# Designing a minibinder against urease subunit beta

The target is urease subunit beta from Synechococcus sp.

Target sequence: MAPLIPGELIPEPGELELNAGRPVTTISVANGGDRPVQVGSHFHFAEANAALQFDRDAARGQRLDIPAGTAIRFEPGDHRDVNLIPFAGHRRVIGFNGRINGPIDA

Starting binder sequence: GKFAVSLTVEPELLKLGLVVVTFYEVDENGSTDFYPEFLLDVKSKKERRKLRKWIKEKGKNVTEKELDEIDEILEEIANQ

In silico complex, binder last:
Amino acid sequence: MAPLIPGELIPEPGELELNAGRPVTTISVANGGDRPVQVGSHFHFAEANAALQFDRDAARGQRLDIPAGTAIRFEPGDHRDVNLIPFAGHRRVIGFNGRINGPIDA
Amino acid sequence: GKFAVSLTVEPELLKLGLVVVTFYEVDENGSTDFYPEFLLDVKSKKERRKLRKWIKEKGKNVTEKELDEIDEILEEIANQ
């Protein structure tokens, strides 16, 4: 499955300004767990792993303000600020075995 | 854990025919491990077939019904 290796199929995101005109919300995030947690650029941040400690109401309807196709890794004990921006569109989630399924309403 | 696929539709990317695909694991506390996100040419049936095969291989025990649901959503998005 060589053509689907991540990174080889992703257009350069620097030419797409996904944050133009969107309000930025800055929140403090701590990883209170004992394992790393990684959150992708287009993941609904309010739904991130429960080991991450942050104001989830403030994060509702938002994603990380980082380039598409990238992620932030939160190591155990990390405490750092992140910038969030609202989704411009919508998101569909399909969990295998039927547990996580359907669109996310902001 | 279990695997999940997230399909994110951003209007500006959709004008280029692109959808963000996120593949990740879920445990009892929520999402844990993310594979790198990538952009899918949603209008390309060849790329959608490759994604179907990739999910079937990586997902282990993914049902045909689940794969069909993903394909139906991709077709719906492609026709927007």
């Amino acid at each position: 499955m060589a053509p689907l290796i991540p990174g080889e199929l992703i257009p350069e995101p620097g030419e797409l300004e996904l944050n133009a005109g969107r309000p930025v919300t800055t929140i403090s995030v701590a990883n209170g767990g004992d394992r790393p947690v990684q959150v992708g650029s287009h993941f609904h941040f309010a739904e991130a792993n429960a080991a991450l400690q942050f104001d989830r109401d403030a994060a509702r309807g938002q994603r990380l303000d980082i380039p598409a196709g990238t992620a932030i890794r939160f190591e155990p004990g990390d405490h750092r600020d992140v910038n969030l921006i609202p989704f411009a569109g919508h998101r569909r989630v399909i969990g295998f075995n039927g547990r996580i399924n359907g669109p996310i309403d902001a | 854990g279990k695997f999940a696929v997230s399909l994110t539709v951003e209007p500006e990317l959709l004008k280029l025919g692109l959808v963000v695909v996120t593949f990740y694991e879920v445990d009892e506390n929520g999402s844990t491990d993310f594979y790198p996100e990538f952009l899918l040419d949603v209008k390309s049936k060849k790329e959608r077939r490759k994604l179907r095969k990739w999910i079937k291989e990586k997902g282990k025990n993914v049902t045909e019904k689940e794969l069909d649901e993903i394909d139906e959503i991709l077709e719906e998005i492609a026709n927007q």

Every binding verdict is a prediction drawn from a modeled interface, so structures and outcomes alike are computed, not measured.

## 1. V5W

V5W, in the binder's first strand, is predicted to render it about as potent at binding the target as before. Valine pairs its backbone with target I94 and rests against target F96. Tryptophan keeps both interactions and adds contact with I94, but the pose shifts: binder L7 leaves I94 and binder E66 stops packing against F96. Gains and losses may cancel, and the starting sequence remains the working design.

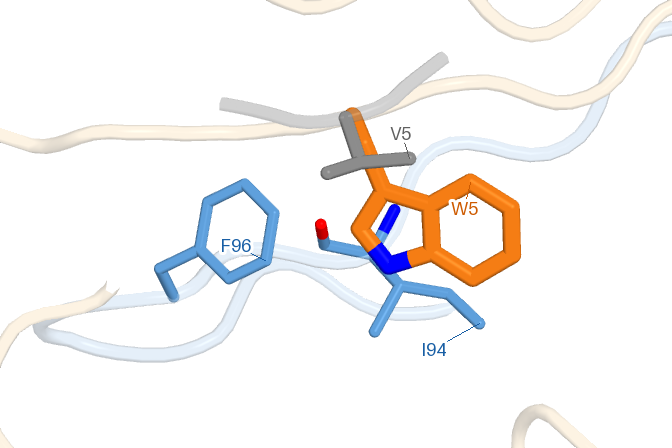
V5W beside target I94 and F96, with the old side chain gray, the new one orange and target residues blue. In every panel, a dashed line is a polar contact in that particular model; only those that persist from model to model count as bonds in the text.

## 2. L7Q

L7Q, in the same strand, versus the working design: weaker predicted binding. Glutamine keeps the backbone hydrogen bond to target R92 but loses leucine's contact with target I94. A polar amide is probably a poor fit for this nonpolar neighborhood, so leucine stays.

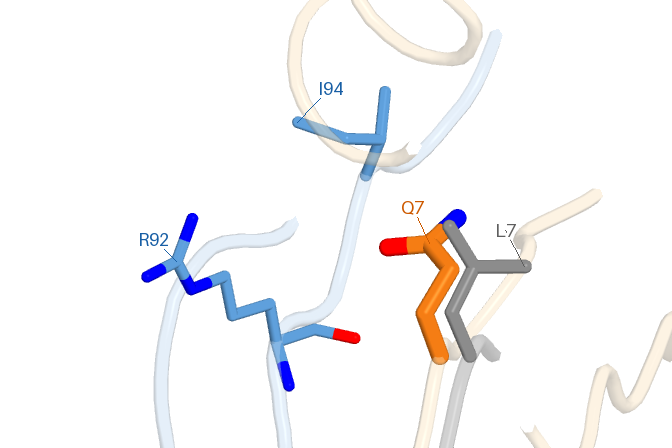
L7Q with target R92 and I94.

## 3. V9H

From what the model says, V9H likely has little effect on binding. At this end of the first strand, either residue pairs its backbone with target H90 and lies against it. Although the pose shifts, the imidazole finds no new partner, which may explain the tie. The substitution is not kept.

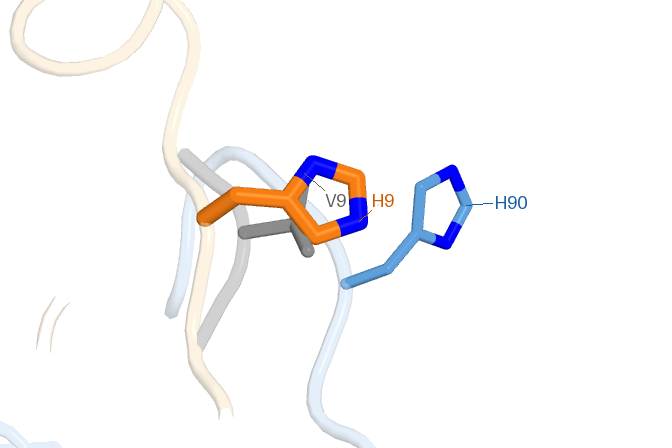
V9H with target H90.

## 4. F3Y

The predicted binding verdict for F3Y, early in the first strand: steady. Both aromatic residues sit against target F96 and share a backbone hydrogen bond with it. The added hydroxyl makes no bond to the target and seems to offer little, so the working design keeps phenylalanine.

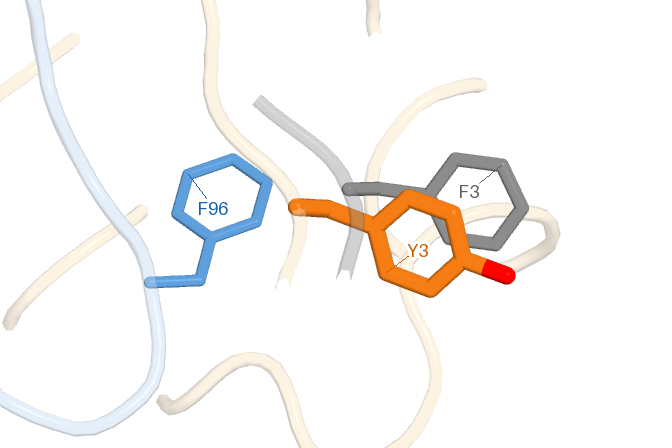
F3Y with target F96.

## 5. F38L

If the binder takes on F38L, in its third strand, its engagement with the target is expected to be preserved. Phenylalanine only grazes target P6, and leucine, in a shifted pose, has no lasting target contact. The ring apparently contributes little to the interface. The working design is unchanged.

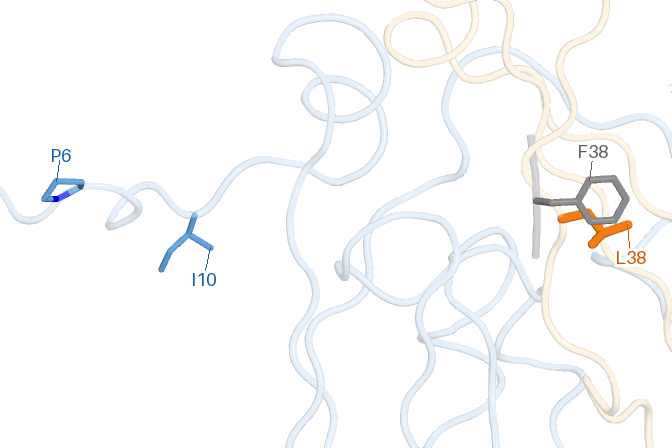
F38L with target P6 and I10.

## 6. P36V

P36V, also in the third strand, renders the binder more potent in the prediction. Proline lies against target P6, whereas valine has no consistent target partner. The pose shifts, however, and binder T32 gains hydrogen bonds to target E47 and N49.

The benefit is therefore probably indirect. Proline restricts the backbone and lacks an amide hydrogen, while beta-branched valine suits a strand and may let this one settle better. This variant becomes the working design.

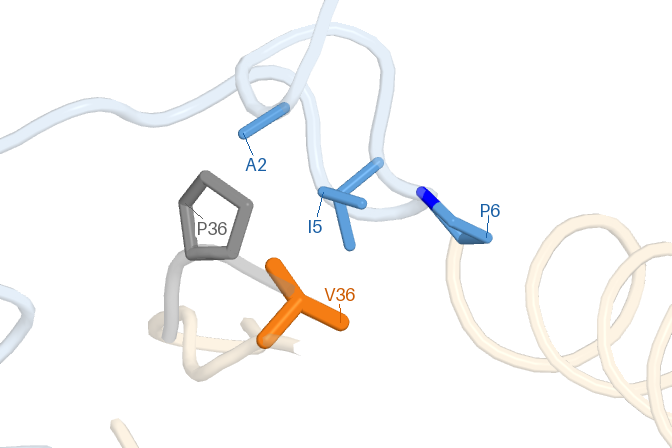
P36V with target A2, I5 and P6.

## 7. K2R

K2R, at the start of the first strand, versus the working design: equivalent predicted binding. Lysine and arginine both merely brush target F96 and N97. Exchanging one long, positive side chain for another creates no new interaction here, and the substitution is dropped.

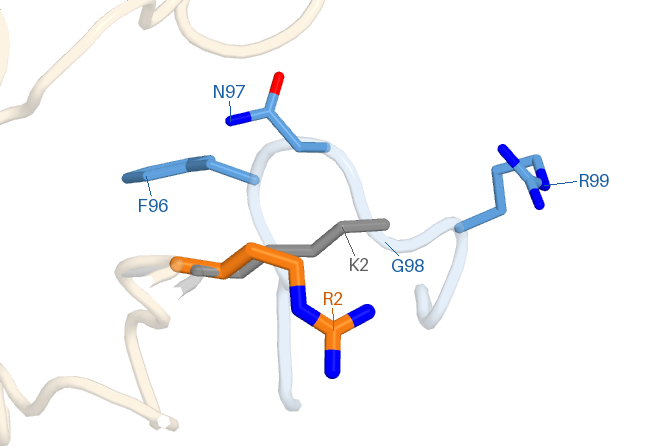
K2R with target F96, N97, G98 and R99.

## 8. T32A

According to the model, T32A, in the third strand, likely diminishes binding. Threonine touches target F43, and its hydroxyl hydrogen-bonds to the backbone of target E47 and N49. Alanine still meets F43 but can bond to the other two only through its own backbone. The missing hydroxyl plausibly accounts for the decline, though binder T8 and L13 also lose contacts. Threonine stays.

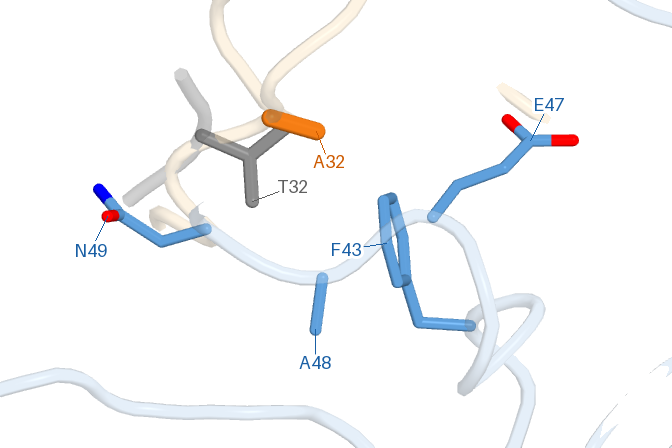
T32A with target F43, E47, A48 and N49.

## 9. V20I and Y24I

The computed binding verdict for V20I with Y24I, both in the second strand: worsened. Binder position 20 still meets target H42, and position 24 still meets target F43, so these contacts do not explain the result. The pose shifts, separating binder L7 from target I94 and binder T8 from target F87. The new shapes may seat the binder less well, but neither substitution can be blamed alone. Both are discarded.

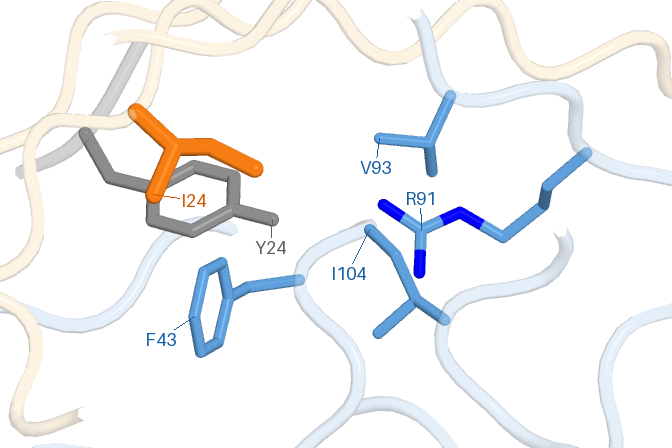
Y24I with target F43, R91, V93 and I104.

## 10. L7I and V9M

If the binder takes on L7I and V9M in its first strand, its engagement is predicted to be enhanced. The backbone bonds to target R92 and H90 persist. Isoleucine gives up leucine's contact with target I94 but, unlike glutamine, remains nonpolar and strongly favors a strand. Methionine lies along target H90, R91 and R92, where valine reaches only H90.

That longer, flexible reach is a plausible source of the gain, although neither substitution is tested alone. Both join P36V in the working design.

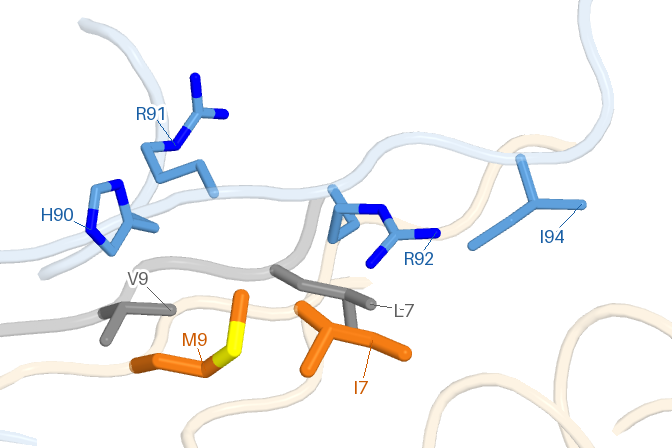
V9M and L7I with target H90, R91, R92 and I94.

## 11. D33N

D33N, in the third strand, is predicted to leave the binder neither clearly more nor less potent. Aspartate and asparagine each hydrogen-bond to target N49, so that bond does not appear to need a charge. Elsewhere, binder E10 loses its salt bridge to target R22 while binder K2 and V26 gain contacts, perhaps in compensation. Aspartate is retained.

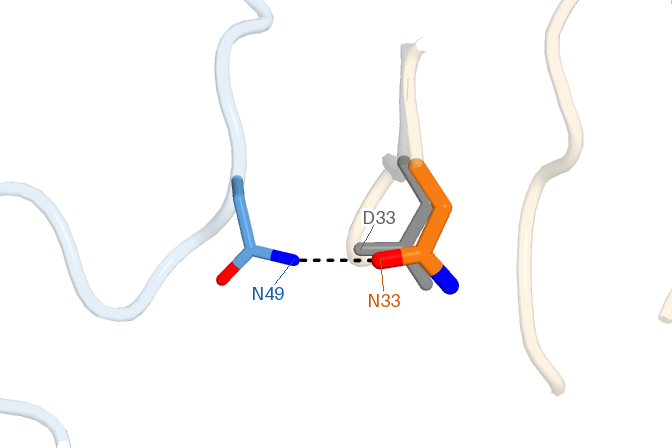
D33N with target N49.

## 12. K2Y

K2Y versus the working design: slightly stronger predicted binding. Where lysine only skims target F96 and N97, tyrosine settles against target G95. Glycine leaves its backbone exposed, and a flat ring can cover such a surface. This may explain a small gain that arginine does not deliver. K2Y is carried forward.

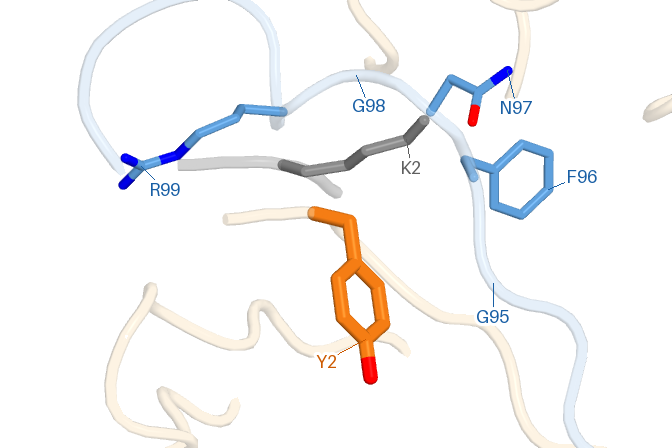
K2Y with target G95, F96, N97, G98 and R99.

## 13. D33N alongside Y2

From what the model says, D33N likely diminishes binding in the design that carries Y2. The hydrogen bond to target N49 again survives, so the local contact does not explain the decline. The salt bridge from binder E76 to target R92 disappears, which may contribute, although binder Y2 and T8 gain contacts. A substitution that is neutral in one background need not be neutral in another. Aspartate stays.

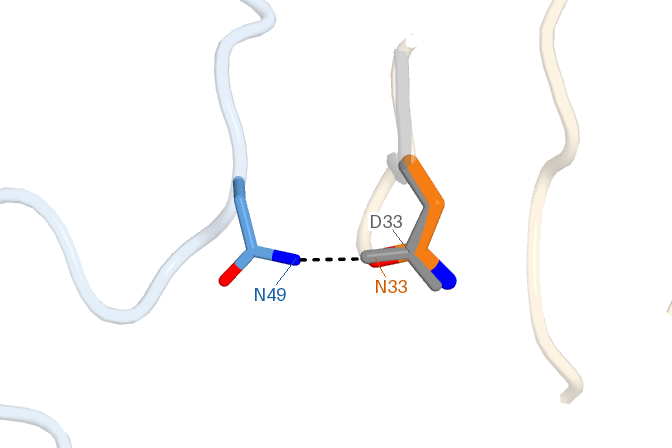
D33N with target N49, the old binder laid onto the new pose.

## 14. F34L

The predicted binding verdict for F34L, in the third strand: greatly worsened. Phenylalanine spans target Q38, V39 and G40, while leucine no longer reaches G40. A broad, flat ring probably covers this stretch of target strand in a way that a smaller, branched side chain cannot, though the visible change is modest for so large a decline. The working design keeps F34.

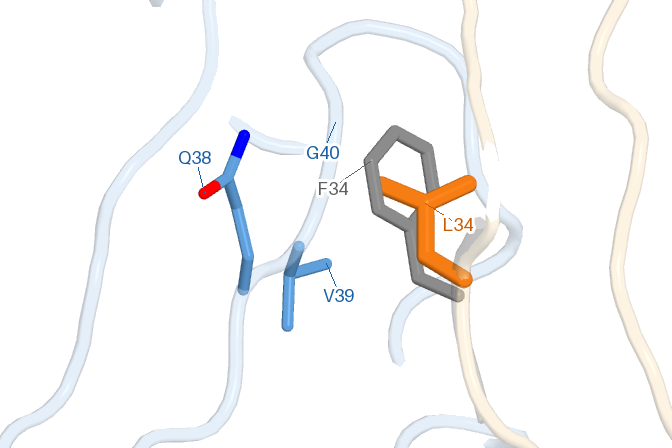
F34L with target Q38, V39 and G40, the old binder laid onto the new pose.

## 15. S6I

With S6I in its first strand, the binder's engagement is expected to be impaired. Serine makes only glancing contact with target R91, R92 and V93, whereas isoleucine presses against R91 and V93. Meanwhile, binder F3 stops packing against target F96, binder T8 leaves target F87, and binder E10 loses its salt bridge to target R22. The added bulk seems to buy local contact at the expense of the surrounding interface, and serine stays.

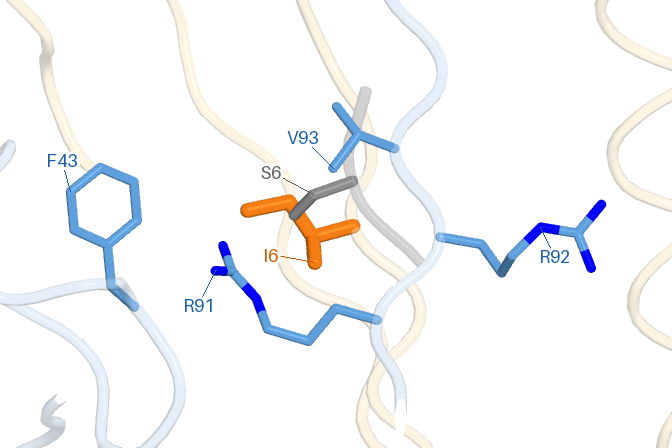
S6I with target F43, R91, R92 and V93.

## The final design

The best design overall is variant 12, which carries K2Y, L7I, V9M and P36V. Its predicted binding is far better than that of the starting binder, and its interface is modeled with confidence.

Final binder sequence: GYFAVSITMEPELLKLGLVVVTFYEVDENGSTDFYVEFLLDVKSKKERRKLRKWIKEKGKNVTEKELDEIDEILEEIANQ

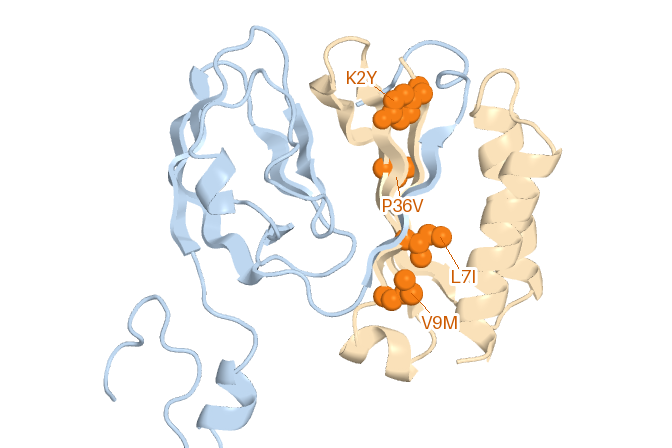
The whole final complex, with the target pale blue, the binder pale orange and side chains that differ from the start as orange spheres.

## What this target wants from a binder

The predictions favor a first strand that pairs its backbone with target F96, I94, R92 and H90 through binder positions 3, 5, 7 and 9. Nonpolar side chains suit it, particularly isoleucine at 7 combined with methionine at 9. Tyrosine at 2 adds a little, and small serine is preferred to isoleucine at 6.

In the binder's third strand, the predictions favor an aromatic ring at 34 over target Q38 to G40, a hydroxyl at 32 for the backbone of target E47 and N49, and valine over proline at 36. Aspartate is the safer choice at 33.

The modeled interface also holds contacts that no substitution tests directly. Nonpolar binder residues I55, V62, I70 and I73 gather around target I94 and F96, and binder E37 hydrogen-bonds to target S41 and H42. Salt bridges join binder E10 to target R22 and R63, and binder E76 to target R92.

The predictions argue most strongly against trading the binder's ring at 34 for leucine. They also disfavor a polar amide at 7, alanine at 32, branched bulk at 6, and paired isoleucines at 20 and 24.